Student: The target is a branched-chain amino acid ABC transporter substrate-binding protein from Bacilli.

Target sequence: MAVIDLDQIDAIGVEDKKLKLLIIDYLDWEYEDMHLDVLQEKINNYLVYLEDKQYIKDYGDNFEKKIIDIHFQHGVSENGLKFLNVLSSQLNDTDIFINIHLPEE

Starting nanobody binder: QLQLVESGGGLVQAGGSMRLSCAASRNLYTGTSGWHRQAPGKQRELVAKIVRGTTDYADSVKGRFTISRDNTKNTVYLQMNSLKVEDTAVYYCAADLYYFGEWYWGQGTQVTVSS

Predicted structure:
């Protein structure tokens, strides 16, 4: 499962009091408009899942943080990073965090 | 592709109320959603915008108009109360999906306020 599978959470797990949601982004940035489109919609679906507390039935509600971990196989374009940075600032007043994971060199 | 479709416009007497709806083809949870309007012979102007729950309004509509969003229906609303003849315009739903200032626009809906 990956970023283009818009209706699915690629992986979800618990680490201490953290609920961790994974996005696997294997797309390159050659078609940036399409990439931003699918990335935003995937993130939006994750945020709705979290805000509607859909995780409670399977994981309970004992979390200090909810973390969206995005693993970019081909790095992040400048516009992709700009989008994610502004979005992260919009989440400042919440317990939801976006982490970016880049491949090793 | 994002599609935005406005509805709810029409004719209303001054002092009346009207609610505009903007149906989106996908979830608008992130980014900025808003309403703009264009009166005859004037430039299009921002009326209201919403970013996650923080709202902002043009001075001319503060206290009379309310923007809201229903993420379960992918719909953005503009509640317009105490309407004035000066509010007569085509109202456009808009979205800035990635915070780049690059707006996607609906086709517009006419609001006509009669005295």
């Amino acid at each position: 499962m990956a970023v283009i599978d818009l209706d699915q959470i690629d992986a979800i797990g618990v680490e201490d009091k953290k609920l961790k949601l994974l996005i696997i982004d294997y797309l390159d940035w050659e078609y940036e408009d399409m990439h931003l489109d699918v990335l935003q919609e995937k993130i939006n679906n994750y945020l709705v899942y979290l805000e509607d507390k859909q995780y409670i039935k399977d994981y309970g509600d004992n979390f200090e943080k909810k973390i969206i971990d995005i693993h970019f196989q081909h790095g992040v374009s400048e516009n992709g990073l700009k989008f994610l940075n502004v979005l992260s600032s919009q989440l400042n007043d919440t317990d939801i965090f976006i982490n970016i994971h880049l491949p090793e060199e | 592709q994002l599609q935005l479709v406005e509805s709810g416009g029409g004719l209303v007497q001054a002092g009346g109320s009207m609610r505009l709806s903007c149906a989106a083809s996908r979830n608008l949870y992130t980014g900025t959603s808003g309403w703009h309007r264009q009166a005859p012979g004037k430039q299009r102007e921002l009326v209201a915008k919403i970013v996650r729950g923080t709202t902002d309004y043009a001075d001319s509509v503060k206290g009379r108009f309310t923007i809201s969003r229903d993420n379960t229906k992918n719909t953005v609303y503009l509640q317009m109360n105490s309407l004035k003849v000066e509010d007569t315009a085509v109202y456009y739903c808009a979205a800035d999906l990635y915070y780049f200032g690059e707006w996607y626009w609906g086709q517009g809906t006419q609001v006509t306020v009669s005295s």

Tutor: All structures and binding changes here are computed predictions, not laboratory measurements.

Student: The binder's Ser33 has no steady target contact, while its Tyr99 rests against target Phe83, Val86 and Leu87. Does Ser33 to Thr with Tyr99 to Phe make it less effective?

Tutor: Yes, it is predicted to be far less effective. Thr33 makes no steady contact either, and Phe99 trades target Leu87 for Gln90. Either mutation could be responsible.

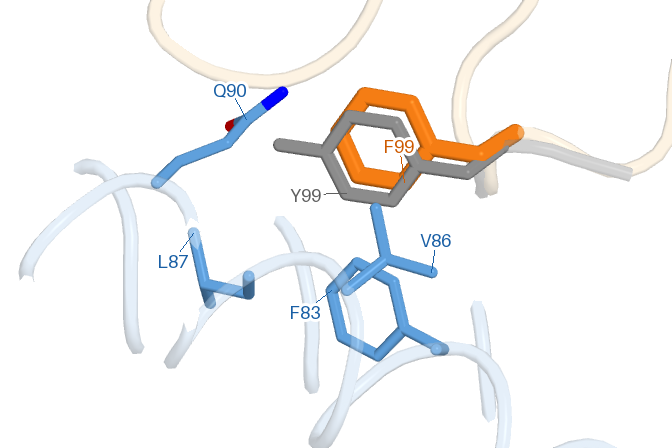
Tyr99 to Phe, with the old side chain gray, the new one orange, and target Phe83, Val86, Leu87 and Gln90 blue. The close-ups each come from a single predicted structure, whose polar contacts are dashed; the text counts only contacts that most of the models share.

Student: Binder Thr30 hydrogen-bonds to target Gln40 and Asn44 and touches Leu87; binder Gly53 has no steady partner. After Thr30 to Ala and Gly53 to Arg, does binding go down?

Tutor: No, predicted binding goes up, making this the running best. Ala30's backbone bonds to target Asn44 and Gln90. Arg53 bonds to target Glu51's backbone and forms a salt bridge with Asp52, while binder Arg52 loses its bridge to target Asp93. Positive charge plausibly suits this acidic patch, but either mutation could supply the gain.

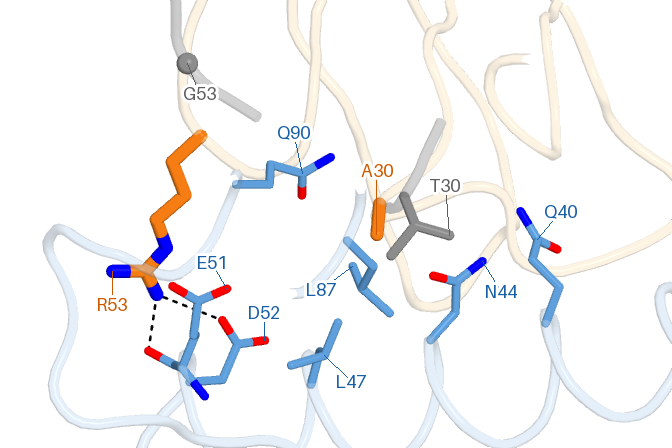
Thr30 to Ala and Gly53 to Arg, with target Gln40, Asn44, Glu51, Asp52 and Gln90.

Student: Does Arg53 to Thr, replacing that partner of target Glu51 and Asp52, bring stronger binding than the running best?

Tutor: No, predicted binding about matches it, so Arg53 stays. Thr53 has no steady contact, while binder Ala30 picks up target Gln40 and Phe83. The salt bridge therefore seems dispensable.

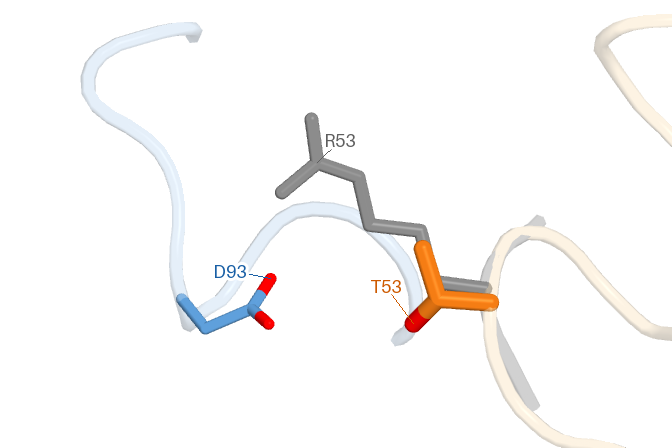
Arg53 to Thr near target Asp93, with the old binder laid onto the new pose.

Student: Binder Asn27 hydrogen-bonds to target Asn44 and Asn45. How does binding shift with Asn27 to Glu plus Arg53 to Tyr, which replaces the bridge to target Asp52?

Tutor: It shifts sharply downward in the prediction, with no reliable placement of the binder. Adding negative charge and removing positive charge may be costly against this acidic surface.

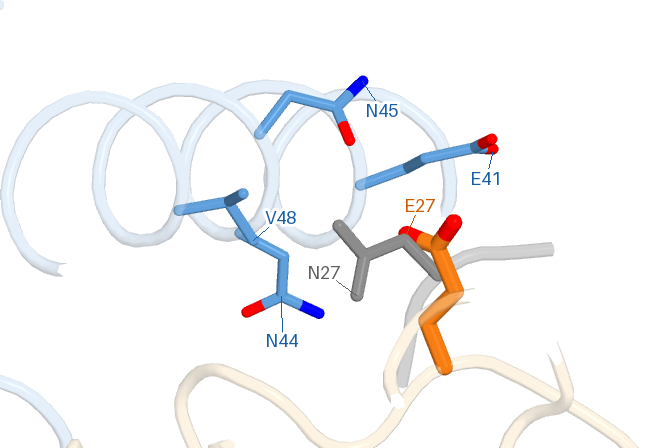
Asn27 to Glu, with target Glu41, Asn44, Asn45 and Val48.

Student: Binder Tyr29 lies against target Asn44, Leu47 and Val48 and bonds to Glu51. Binder Tyr99 covers target Phe83, Val86 and Leu87 and bonds to Gln90. Is Tyr29 to Thr with Tyr99 to Leu predicted to be better?

Tutor: No, far worse. The pose is too uncertain to read contacts from, but smaller side chains probably cover these two helical patches poorly.

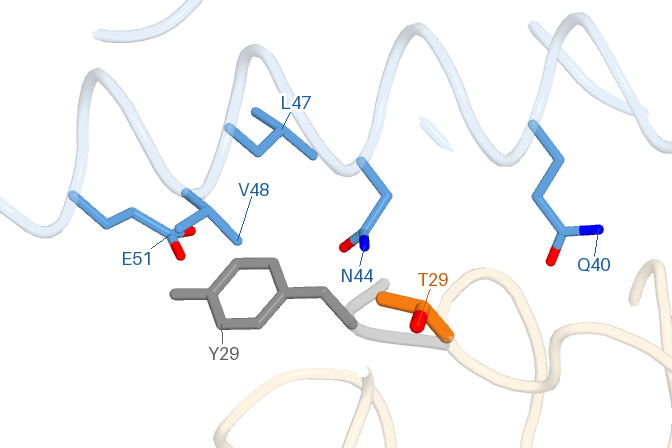
Tyr29 to Thr, with target Asn44, Leu47, Val48 and Glu51.

Student: Binder Arg52 bridges to target Glu51 and contacts Gln90 and Leu91. Binder Tyr98 touches target Leu36, Gln40 and Phe83 and bonds to Asp37. Do Arg52 to Lys and Tyr98 to His weaken binding?

Tutor: Yes, predicted binding is much weaker. Lys52 only grazes the target, whereas His98 keeps tyrosine's partners. Losing arginine's reach may matter, though the smaller, more polar ring could also hurt.

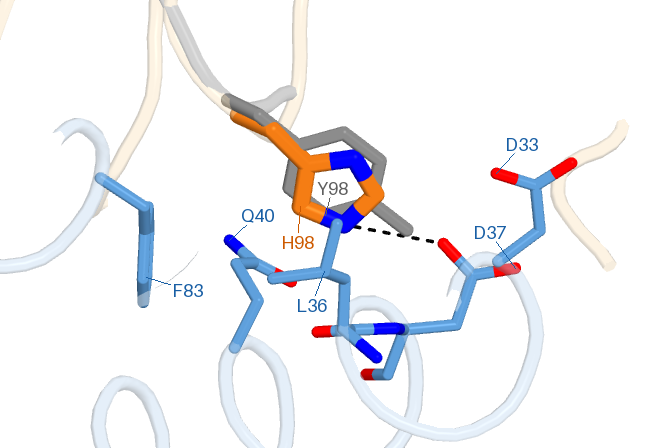
Tyr98 to His, with target Leu36, Asp37, Gln40 and Phe83.

Student: After Tyr98 to Phe alone, at the position hydrogen-bonded to target Asp37, does binding drop?

Tutor: No, it rises in the prediction, and this mutant becomes the running best. Phe98 loses the hydrogen bonds but still nestles against target Leu36, Asp37, Gln40 and Phe83. Perhaps the hydroxyl's bonding does not repay the cost of taking it out of water.

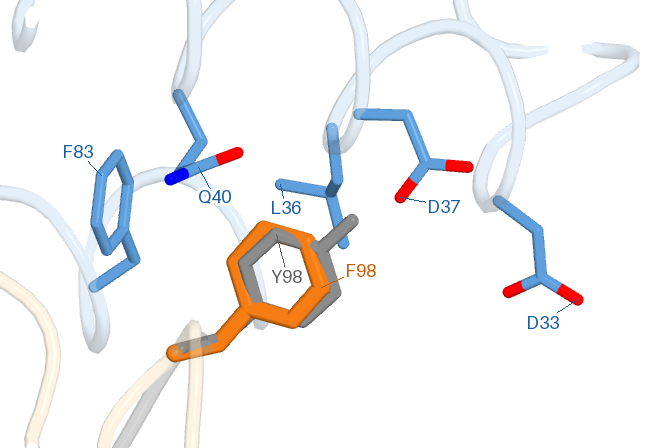
Tyr98 to Phe, with target Leu36, Asp37, Gln40 and Phe83.

Student: Binder Ala30 bonds through its backbone to target Asn44 and Gln90, and binder Phe100 touches target Asn79. Do Ala30 to His and Phe100 to Trp strengthen binding?

Tutor: No, computed binding weakens greatly. His30 presses against target Asn44 and Leu47, and Trp100 against target Leu36, Asn79, Lys82 and Phe83. However, binder Arg26, Asn27 and Tyr29 lose contacts, so the extra bulk may displace their loop.

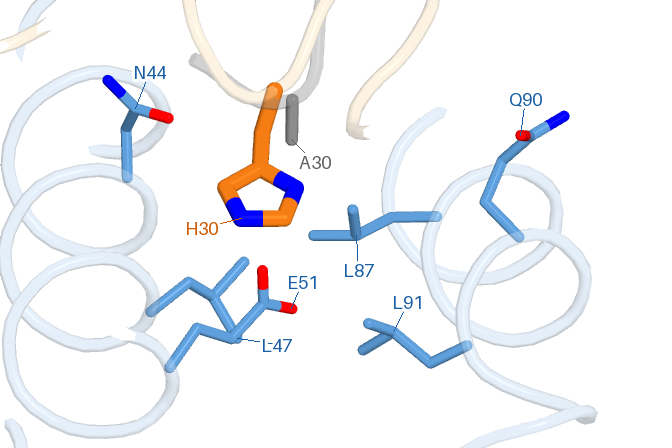
Ala30 to His, with target Asn44, Leu47, Leu87 and Gln90.

Student: How does binding shift with Tyr29 to Lys and Phe98 to Lys, replacing the rings beside target Leu47 and Leu36, respectively?

Tutor: Steeply downward, by prediction, and no dependable pose emerges. Although the target is acidic nearby, flexible charged chains probably substitute badly for rings on these nonpolar patches.

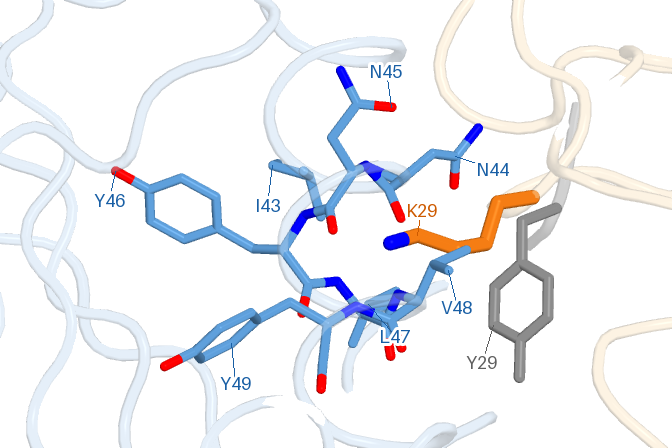
Tyr29 to Lys, laid onto the earlier design's pose, with target Asn44, Leu47 and Val48.

Student: Binder Arg26 forms a salt bridge with target Asp37, and binder Tyr29 still spans target Asn44, Leu47, Val48 and Glu51. Is Arg26 to His with Tyr29 to Asn the better binder?

Tutor: No, it is predicted to be far worse, again without a trustworthy pose. Repeated losses on replacing Tyr29 suggest its ring matters, although each involves a second mutation.

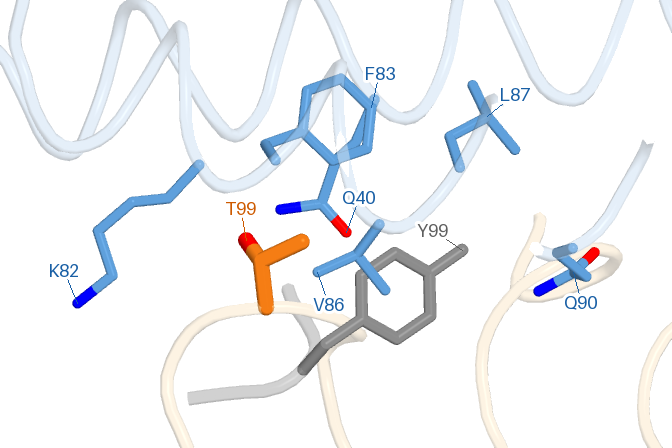
Tyr99 to Thr, with target Phe83, Val86, Leu87 and Gln90.

Student: One mutant comes just before that pair, from the same running best: Arg26 to Thr with Tyr99 to Thr. Does replacing the bridge to target Asp37 and the ring over target Phe83, Val86 and Leu87 make the binder less effective?

Tutor: Yes, less effective in the prediction. Thr26 hydrogen-bonds to target Glu41, and Thr99 reaches only target Phe83, probably leaving much of the hydrophobic patch uncovered. The decline is smaller than for Arg26 to His with Tyr29 to Asn.

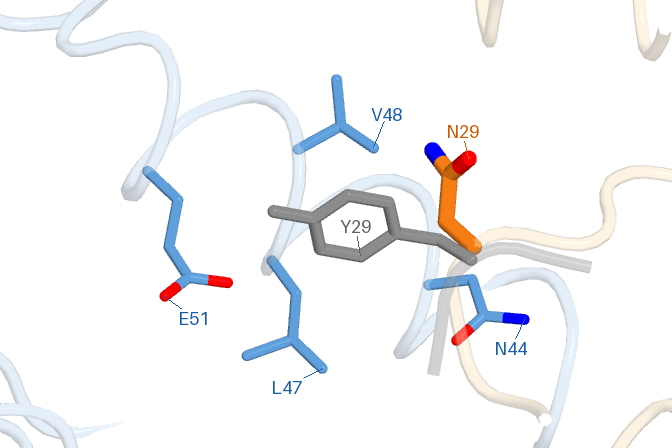
Tyr29 to Asn, laid onto the earlier design's pose, with target Asn44, Leu47, Val48 and Glu51.

Student: With Arg26 to Ser and Tyr99 to Phe, replacing the partners of target Asp37 and Gln90, does binding go down?

Tutor: No, predicted binding stays about level, and the running best stands. Ser26 touches target Glu41, and Phe99 still covers target Phe83, Val86 and Leu87. The salt bridge appears unnecessary in this combination.

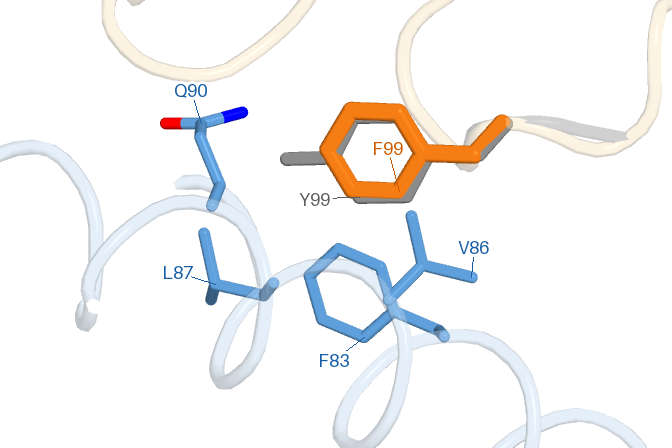
Tyr99 to Phe, with target Phe83, Val86, Leu87 and Gln90.

Student: Binder Val51 leans on target Gln90, while binder Ser33 still lacks a steady partner. Do Ser33 to Met and Val51 to Ala bring stronger binding?

Tutor: No, modelled binding weakens. Ala51 hardly reaches target Gln90, and Met33 finds no steady contact. Lost packing could explain it, as could methionine disturbing the binder's own loops.

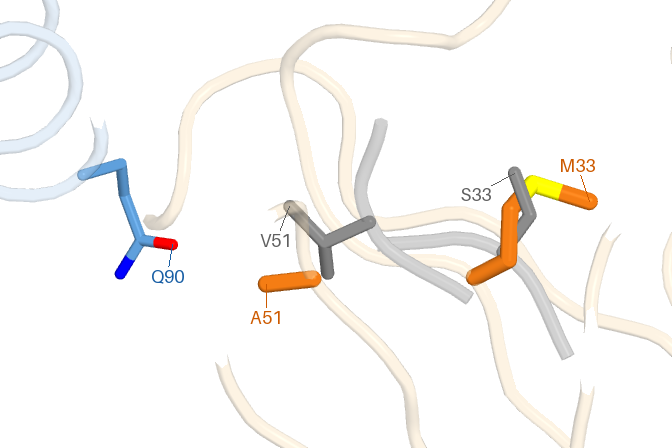
Val51 to Ala and Ser33 to Met, with target Gln90.

Student: How does binding shift with Tyr99 to Phe alone, given tyrosine's hydrogen bond to target Gln90?

Tutor: The predicted shift is downward. Phe99 touches target Phe83, Val86, Leu87 and Gln90, but the bond is gone, and binder Val51 and Arg52 also lose contacts with that glutamine. The hydroxyl may help organize this corner. Its value seems to depend on context, since the same mutation is tolerated alongside Ser26, which the contacts don't explain.

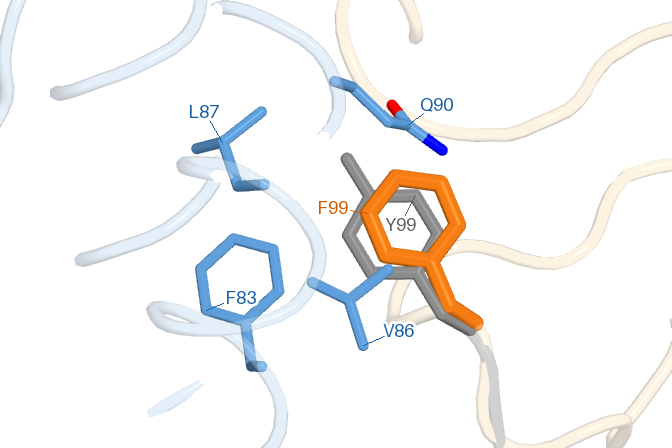
Tyr99 to Phe, with target Phe83, Val86, Leu87 and Gln90.

Student: Binder Leu28 only brushes target Gln40 and Asn44, and binder Leu97 skims target Gln40 and Phe83. Is Leu28 to Thr with Leu97 to Ile predicted to be better?

Tutor: Yes, and it becomes the running best. Thr28 remains peripheral, Ile97 settles against target Gln40, and binder Arg26 gains a salt bridge to target Glu41, though binder Phe98 loses target Phe83. Both new side chains branch near the backbone and may steady their loops, but their effects can't be separated.

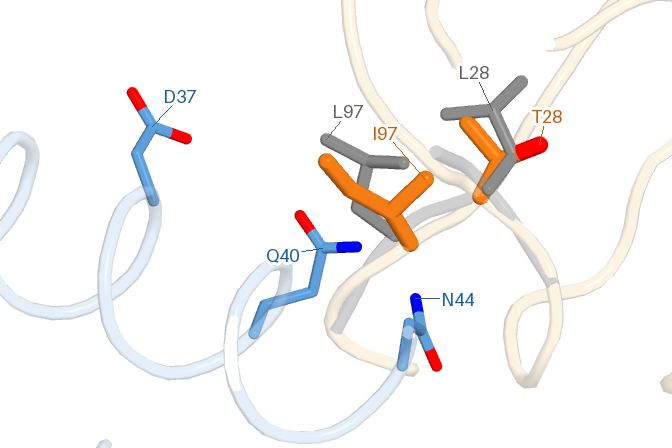
Leu97 to Ile and Leu28 to Thr, with target Asp37, Gln40 and Asn44.

Student: Binder Phe100 now rests against target Asn79 and Lys82. Does Phe100 to Arg make the binder less effective?

Tutor: Yes, weaker binding is predicted. Arg100 forms a salt bridge with target Asp37, but the ring's packing disappears, as does binder Arg26's bridge to target Glu41. The new charge pair apparently does not cover those losses.

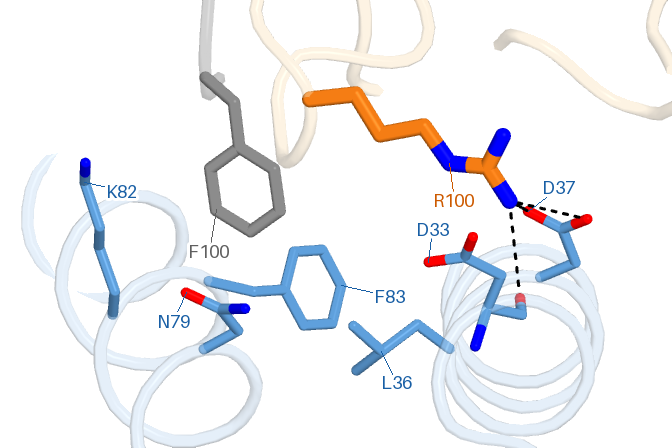
Phe100 to Arg, with target Asp37, Asn79 and Lys82.

Student: Which design is best overall?

Tutor: The one carrying Leu28 to Thr, Thr30 to Ala, Gly53 to Arg, Leu97 to Ile and Tyr98 to Phe. It is predicted to bind far better than the start, with a confidently modelled interface.

Final sequence: QLQLVESGGGLVQAGGSMRLSCAASRNTYAGTSGWHRQAPGKQRELVAKIVRRTTDYADSVKGRFTISRDNTKNTVYLQMNSLKVEDTAVYYCAADIFYFGEWYWGQGTQVTVSS

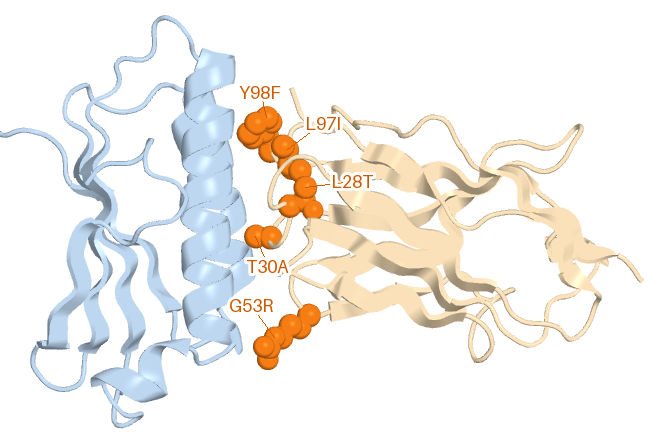
The final complex, with the target pale blue, the binder pale orange, and side chains that differ from the start as orange spheres.

Student: What does this target want from a binder?

Tutor: The predictions favor aromatic rings against its helices. In the binder's CDR1 loop, that means Tyr29 over target Leu47 and Val48. In CDR3, it means Phe98 beside target Leu36, Tyr99 over target Phe83, Val86 and Leu87, and Phe100 against target Asn79 and Lys82. Hydroxyls need judging site by site: position 98 does better without one, while 99 generally prefers one for target Gln90.

Around those rings, they favor binder Asn27 and a small Ala30 bonding to target Asn44, binder Val51 and Arg52 beside target Gln90, and the binder pair Thr28 and Ile97. Binder Arg26 and Arg53 complement acidic neighbors but appear replaceable.

They disfavor trading rings for small or charged side chains, enlarging positions 30 and 100 together, and combining Glu27 with loss of Arg53. Binder Ser33 is also safer left alone. Most of these warnings come from paired mutations, so they apply most firmly to the combinations tried.